User: An isoleucine sits on an accessible strand of the acetyltransferase YpeA from Pseudomonadota, and an 80-residue minibinder is modelled against it.

The target sequence is: MSVEDETAIVPFEEQFRQDVLALWTKCGLVRAWNDPGKDIDRKLTDRNGRFPVLLVGKRVVGSVMVSYDGHRGSVYYLAVDPEFQGRGFGKQLMEYCETFLLEIGCPKINLFVRSDNEAVLRFYEDLGFSQDAAMPLGKRLIPDD

The starting binder is: SKEKKEAKKFIREMYEVFEKYEAISSKSEKFGKRFEKSIDYIIKNYPELKEKAEKALKQYRRSKLIIASSFLELAEEFLK

Predicted structure:
Amino acid sequence: MSVEDETAIVPFEEQFRQDVLALWTKCGLVRAWNDPGKDIDRKLTDRNGRFPVLLVGKRVVGSVMVSYDGHRGSVYYLAVDPEFQGRGFGKQLMEYCETFLLEIGCPKINLFVRSDNEAVLRFYEDLGFSQDAAMPLGKRLIPDD
Amino acid sequence: SKEKKEAKKFIREMYEVFEKYEAISSKSEKFGKRFEKSIDYIIKNYPELKEKAEKALKQYRRSKLIIASSFLELAEEFLK
Repeated sequence: MSVEDETAIVPFEEQFRQDVLALWTKCGLVRAWNDPGKDIDRKLTDRNGRFPVLLVGKRVVGSVMVSYDGHRGSVYYLAVDPEFQGRGFGKQLMEYCETFLLEIGCPKINLFVRSDNEAVLRFYEDLGFSQDAAMPLGKRLIPDD
Repeated sequence: SKEKKEAKKFIREMYEVFEKYEAISSKSEKFGKRFEKSIDYIIKNYPELKEKAEKALKQYRRSKLIIASSFLELAEEFLK
């Protein structure tokens, strides 16, 4: 079987770093006040999670961060290159996450979507996610730069 | 049997692929038919592997994805 005609999910490696950062920028996931490189560095210390990267041939086309905190699973930085959207890659990345979490005994995934992002809400609803009856609350422990 | 030999051949090929990948997907109809035929053979002939094989088949049908952690567990037992 030829990888050139296939898609593959692999663990993050440093050779992918710049391509992943470029992907996140292209997907609008980078804000002026955050440092996505530090987010990668922090994720690489996470022994309870995974950081899969989706390749089409040798090209980085998608990524997702998944973790389990002993109670729930979480997903961050789900990204698919806009030029490759509509081909099921987001679904494949989420299937990887669900399979990983199920294998380690995680019963539920929580994630956050900005309330004004109807396209992303629709994507997750099509995958079986629904809004919880809960108010999300946050507190900064380390101020943004 | 010929079916058994073909299933073992496919499973060995995929075992080697998963040395580097955590999951793969292919657009090839030939690949898809080989995968499903191999897994169906295991379901039919290896009752002790049936649940693992059905899980792998369900994942594949849902997303066309073959996930290494599920597949390698099945492959190691089948190739014994």

How do they meet?

Expert: Every structure here, and every gain, loss or tie in binding, is a computed estimate rather than a measurement. The isoleucine is target Ile9. The binder's first strand pairs with it and with target Thr7 through backbone hydrogen bonds. The binder's second strand and neighbouring helices meet the target's Gln92, Glu95, Thr99 and Glu103.

User: Binder Lys20, in the first helix, grazes target Val10. Binder Arg62, in the third, forms a salt bridge with target Glu95 and a backbone hydrogen bond to Lys91. Is the K20W/R62W design predicted to bind more strongly?

Expert: No, it is predicted to bind more weakly, so the start remains the running best. Neither tryptophan can be placed reliably. Losing the salt bridge may matter, but the two edits cannot be separated.

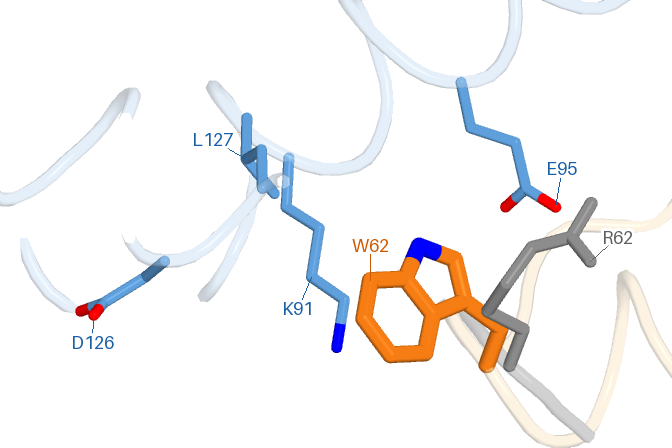
R62W near target Lys91 and Glu95, with the old side chain gray, the new one orange and target residues blue. Dashes in these pictures mark polar contacts in a single prediction; only those that persist from model to model count as bonds in the text.

User: Binder Leu65, on the second strand, rests against target Ile9, Gln92 and Glu95. Is L65K expected to gain affinity?

Expert: No, predicted affinity falls sharply, and no dependable binding arrangement emerges. Lysine probably brings a charge where leucine covers the nonpolar side chain of target Ile9.

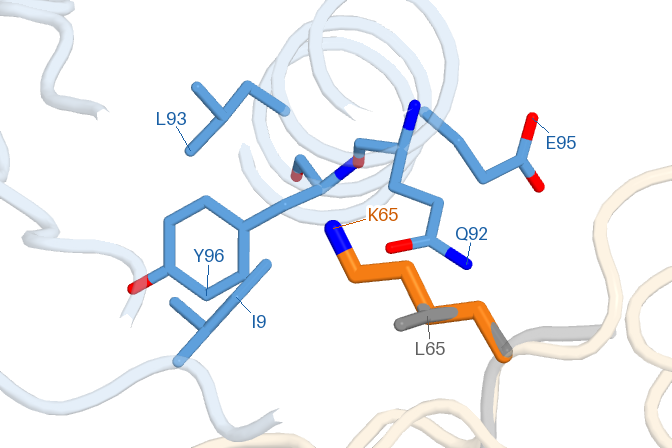
L65K laid onto the earlier design's pose, near target Ile9, Gln92, Glu95 and Tyr96.

User: Does L65D, putting the opposite charge against those same residues, improve modelled binding?

Expert: No, it is a large predicted regression, again with an uncertain placement. Since both charges fare badly, this position probably needs a nonpolar side chain.

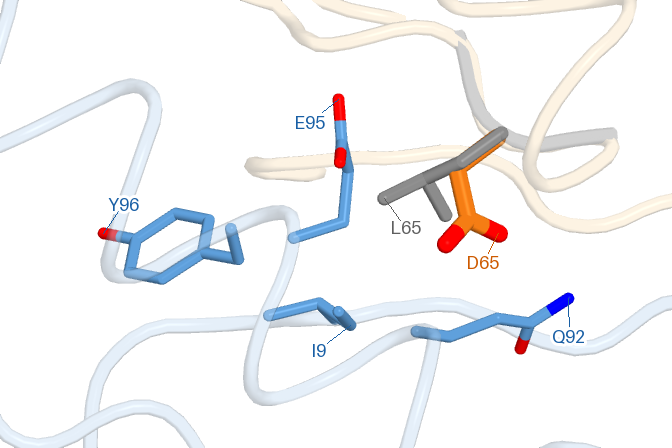
L65D laid onto the earlier design's pose, near target Ile9, Gln92, Glu95 and Tyr96.

User: Binder Glu22, on the first strand, pairs with target Ile9, touches Pro11 and hydrogen-bonds to Tyr96. If E22F/L65V, which also replaces that leucine, were the only difference from the running best, would predicted binding stay the same?

Expert: No, it is predicted to decrease. The new contacts are unresolved. Valine may be too short to fill the leucine's space, though either edit could be responsible.

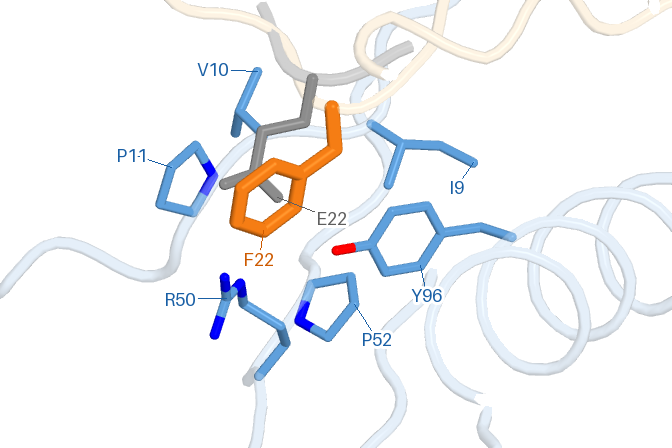
E22F among target Ile9, Pro11, Arg50, Pro52 and Tyr96.

User: E22D/F31L shortens that same glutamate and replaces binder Phe31, which touches target Met1 from the second helix. Good idea or bad idea for binding?

Expert: Neither, really. Predicted binding holds about steady, and the edits are not kept. Binder Asp22 retains the hydrogen bonds to target Ile9 and Tyr96, and the new leucine still reaches target Met1, which probably explains the tie.

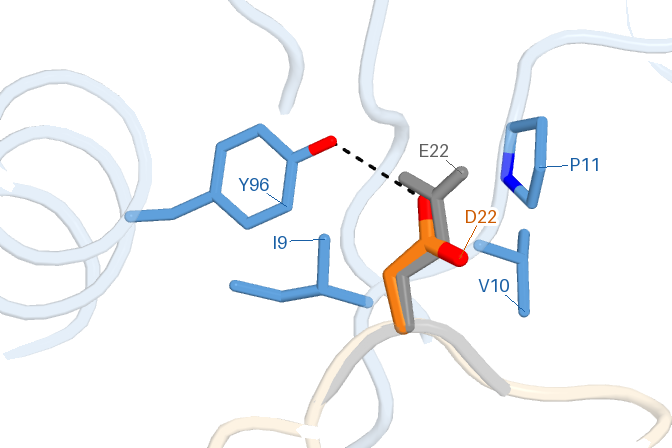
E22D beside target Ile9, Val10, Pro11 and Tyr96.

User: E22Y alone replaces the glutamate lying against target Pro11 and Tyr96. Is this design predicted to bind more strongly?

Expert: Yes, it is predicted to bind more strongly and becomes the running best. Binder Tyr22 keeps the backbone pairing and lies against target Ile9, Val10, Pro11, Arg50, Pro52 and Tyr96. Its ring seems to fill a largely nonpolar pocket that glutamate only partly occupies. Elsewhere, binder Ser63 gains a hydrogen bond to target Glu95, and binder Ile67 reaches target Tyr96.

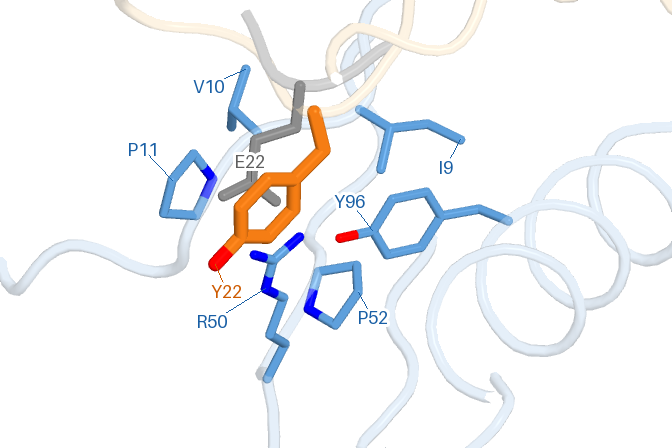
E22Y among target Ile9, Val10, Pro11, Arg50, Pro52 and Tyr96.

User: Y22M/I67L changes that tyrosine and binder Ile67, which touches target Tyr96 and Thr99 from the second strand. Is a gain in affinity expected?

Expert: No, computed affinity drops steeply. Binder Met22 reaches the same residues as tyrosine, while binder Leu67 keeps target Thr99 but loses Tyr96. The cause could be that lost contact, or a flexible chain filling the pocket less well than a ring.

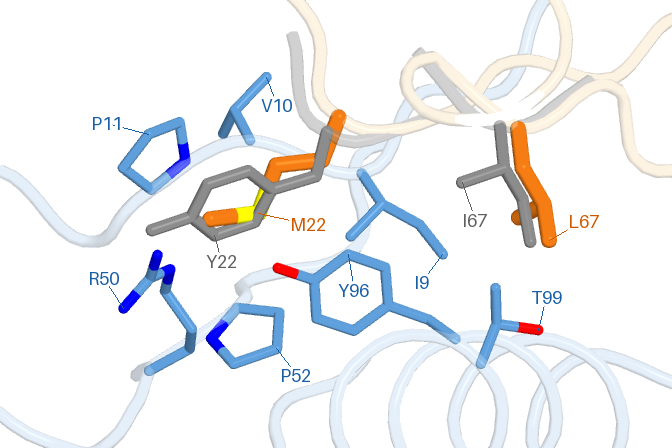
Y22M/I67L with target Ile9, Pro11, Pro52, Tyr96 and Thr99.

User: Binder Tyr21, in the loop before the first strand, lies against target Ala8 and Val10, and binder Leu65 now touches target Gln92 and Glu95. Does Y21P/L65F improve predicted binding?

Expert: No, it is a severe predicted regression, with no trustworthy arrangement of the complex. Proline may distort the entry to the pairing strand, and phenylalanine may be too bulky for the leucine's place.

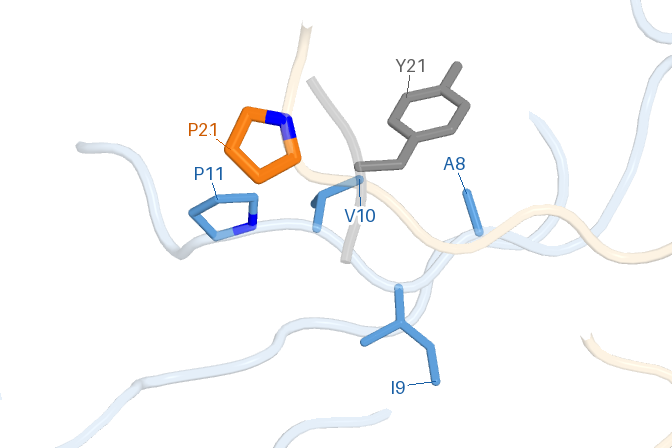
Y21P laid onto the earlier design's pose, beside target Ala8, Ile9, Val10 and Pro11.

User: Binder Ile24, on the first strand, touches target Ala8. If I24L/L65R, again changing the leucine by target Gln92 and Glu95, were the only difference, would modelled binding hold?

Expert: No, it is predicted to fall a long way, and the contacts cannot be assigned. Arginine fits the pattern of charges faring badly at binder position 65, although I24L may contribute.

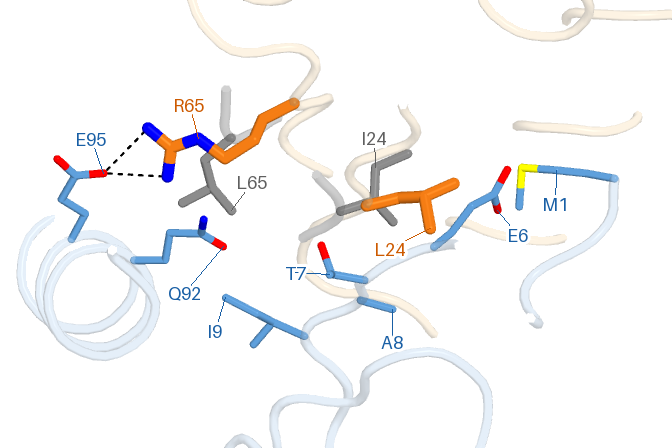
I24L/L65R near target Ala8, Ile9, Gln92 and Glu95.

User: Y22G removes the ring lying among target Pro11, Pro52 and Tyr96. Good idea or bad idea?

Expert: Bad idea by the prediction: binding drops heavily. The binder has no settled position on the target. Glycine presumably empties the pocket and loosens the pairing strand.

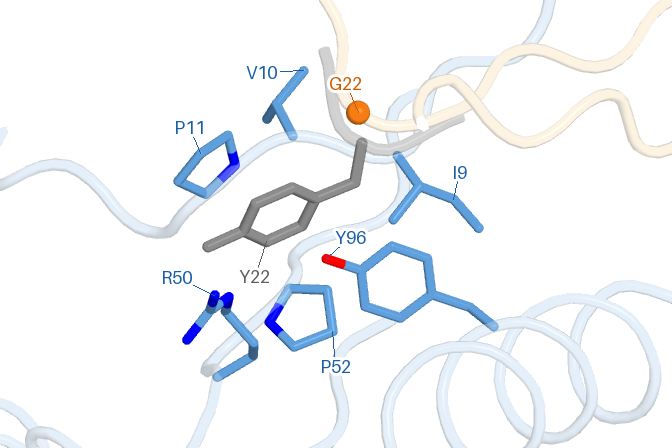
Y22G with target Ile9, Pro11, Arg50, Pro52 and Tyr96.

User: Binder Ala23, on the first strand, touches target Ile9 and pairs with its backbone, while binder Ile67 meets target Tyr96 and Thr99. Is A23I/I67H predicted to bind more strongly?

Expert: No, it is predicted to bind far more weakly, and its docking is unclear. Isoleucine may crowd the space that alanine fits, or the more polar histidine may spoil a nonpolar contact.

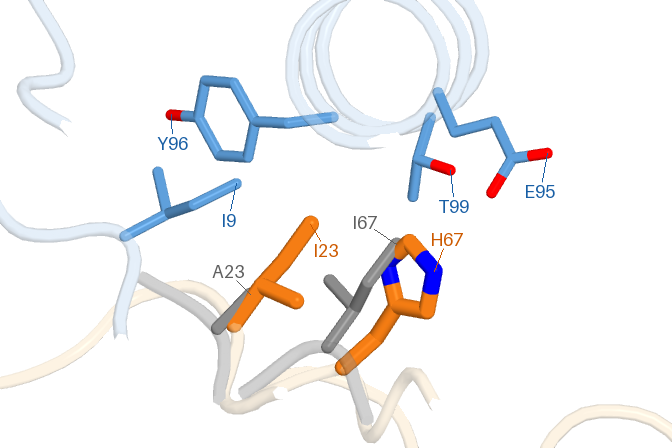
A23I/I67H near target Ile9, Glu95, Tyr96 and Thr99.

User: Binder Ser63, in the third helix, hydrogen-bonds to target Gln92 and Glu95. Binder Ser70, in the fourth, only brushes target Glu103. Is S63A/S70Y expected to raise affinity?

Expert: No, it greatly reduces predicted affinity and leaves the interface undefined. Alanine lacks serine's hydrogen-bonding hydroxyl, and tyrosine needs much more room, so either could explain the loss.

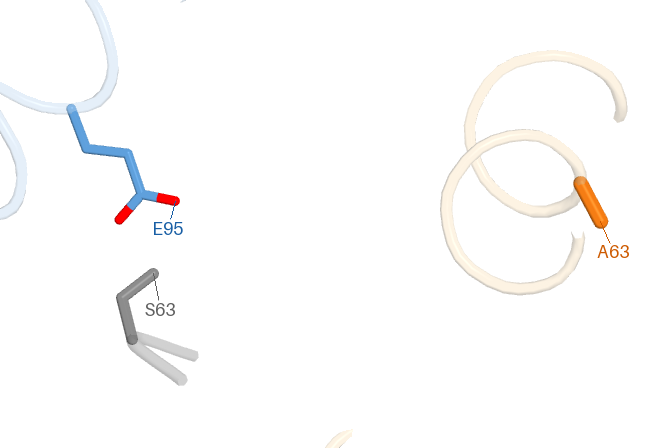
S63A laid onto the earlier design's pose, beside target Glu95.

User: Binder Glu13, in the first helix, has marginal contact with target Met1. Does E13V/Y22N, which also replaces the tyrosine in the pocket, represent a predicted improvement?

Expert: No, a large predicted regression, without a reliable bound structure. Small, polar asparagine is the likelier cause, given the result with glycine, but it is not tested alone.

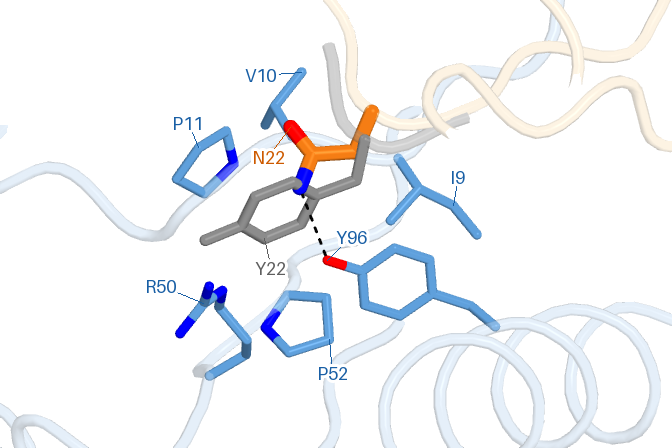
Y22N among target Ile9, Pro11, Arg50, Pro52 and Tyr96.

User: Binder Ser25, on the first strand, pairs with target Thr7 and hydrogen-bonds to Gln92. If Y22F/S25I, changing it along with the pocket tyrosine, were the only difference, would predicted binding remain the same?

Expert: No, it is predicted to increase, and both edits enter the running best. Binder Phe22 keeps all the tyrosine's contacts, suggesting that the hydroxyl is dispensable. Binder Ile25 retains the backbone pairing and trades the other hydrogen bond for packing against target Thr7, Ile9 and Gln92. That added cover may help, though neither edit is isolated. The result also makes valine the likelier culprit in E22F/L65V.

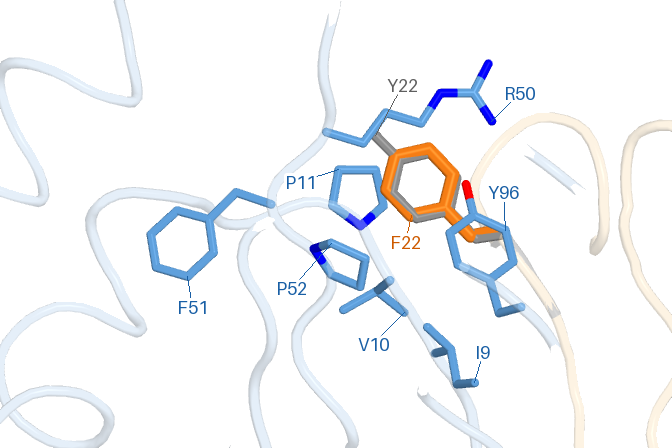
Y22F among target Ile9, Pro11, Arg50, Phe51, Pro52 and Tyr96.

User: S63N/S69N changes the serine bonded to target Gln92 and Glu95, plus binder Ser69, which hydrogen-bonds to target Glu103 from the fourth helix. Good idea or bad idea?

Expert: Bad idea, as predicted binding drops. Both asparagines keep the hydrogen bonds and add packing, and binder Gln59 gains hydrogen bonds to target Glu95 and Thr99. The contacts do not explain the loss.

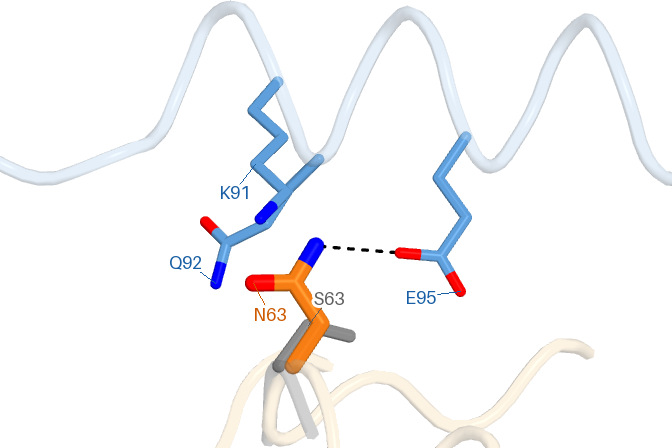
S63N beside target Lys91, Gln92 and Glu95.

User: Binder Lys27, in the loop after the first strand, skims target Glu6 and Arg87. Is K27Q/S69D, which also replaces the serine bonded to target Glu103, predicted to bind more strongly?

Expert: Yes, predicted binding strengthens, making this the running best. Binder Gln27 nestles against target Glu6 and Thr7 and hydrogen-bonds to both, while binder Asp69 forms a salt bridge with target Arg50. Binder Ser28 also gains hydrogen bonds to target Glu6, and binder Ile25 reaches target Phe89. Removing a positive charge near target Arg87 and adding the salt bridge could both help, but their shares are unknown.

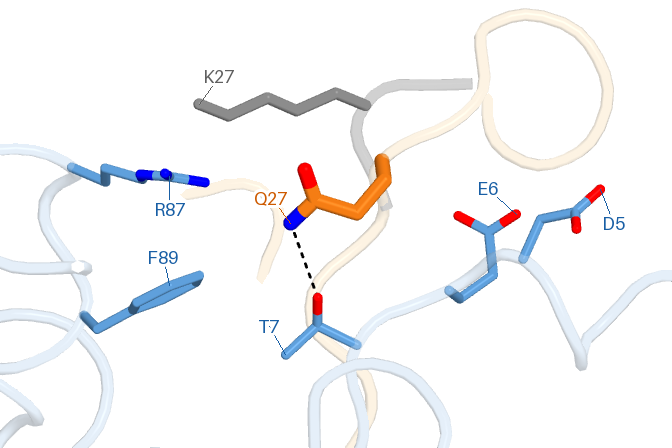
K27Q near target Glu6, Thr7, Arg87 and Phe89.

User: F22E restores the original glutamate where phenylalanine touches target Pro11, Pro52, Tyr96 and their neighbours. Is it expected to gain affinity?

Expert: No, predicted affinity falls dramatically, and the binder can no longer be placed with confidence. The other retained edits apparently cannot compensate for exchanging the ring for a charge, even though the starting design accommodates glutamate.

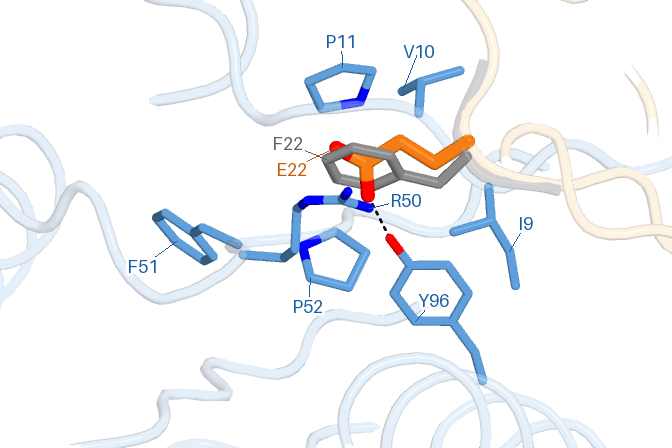
F22E among target Ile9, Pro11, Arg50, Pro52 and Tyr96.

User: F22I/D69E changes that same ring and lengthens the aspartate paired with target Arg50. Does it improve modelled binding?

Expert: No, it is a major predicted regression. Binder Ile22 stays in the pocket but loses target Arg50. Binder Glu69 keeps the salt bridge but sits near the like charge of target Glu103. Poorer filling, repulsion or both may be responsible.

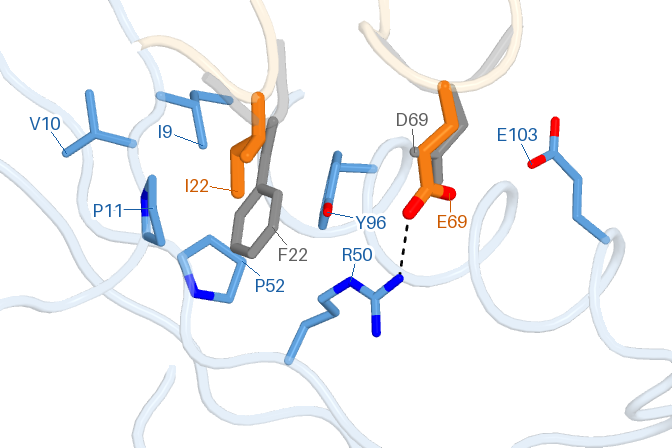
F22I/D69E with target Ile9, Pro11, Arg50, Tyr96 and Glu103.

User: Which design is best overall, and what does this target want from a binder?

Expert: The best carries E22F/S25I/K27Q/S69D. It is predicted to bind far better than the start, with a confidently modelled interface.

Its sequence is: SKEKKEAKKFIREMYEVFEKYFAIISQSEKFGKRFEKSIDYIIKNYPELKEKAEKALKQYRRSKLIIADSFLELAEEFLK

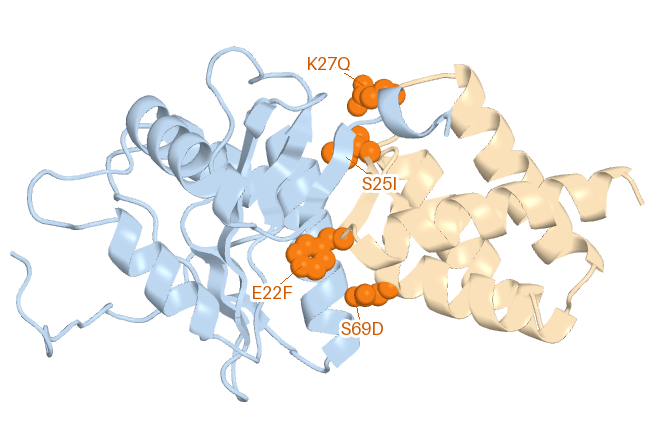
The whole final complex, with the target pale blue, the binder pale orange and the side chains that differ from the start as orange spheres.

The predictions favor a binder strand whose positions 22, 23 and 25 pair with the backbone of target Ile9 and Thr7. The clearest preference is for tyrosine or phenylalanine at binder position 22, filling the pocket lined by target Pro11, Arg50, Pro52 and Tyr96. Leucine is favored at binder position 65, against the target helix.

On the less direct evidence of paired edits, they favor binder Ala23, Ile25 and Ile67 for nonpolar packing. Around these, they favor polar partners: binder Gln27 for target Glu6 and Thr7, binder Arg62 and Ser63 for target Glu95, and binder Asp69 for target Arg50.

The predictions argue against losing the ring at binder position 22 or putting either charge at 65. More tentatively, they disfavor proline just before the pairing strand and a longer acidic side chain near target Glu103.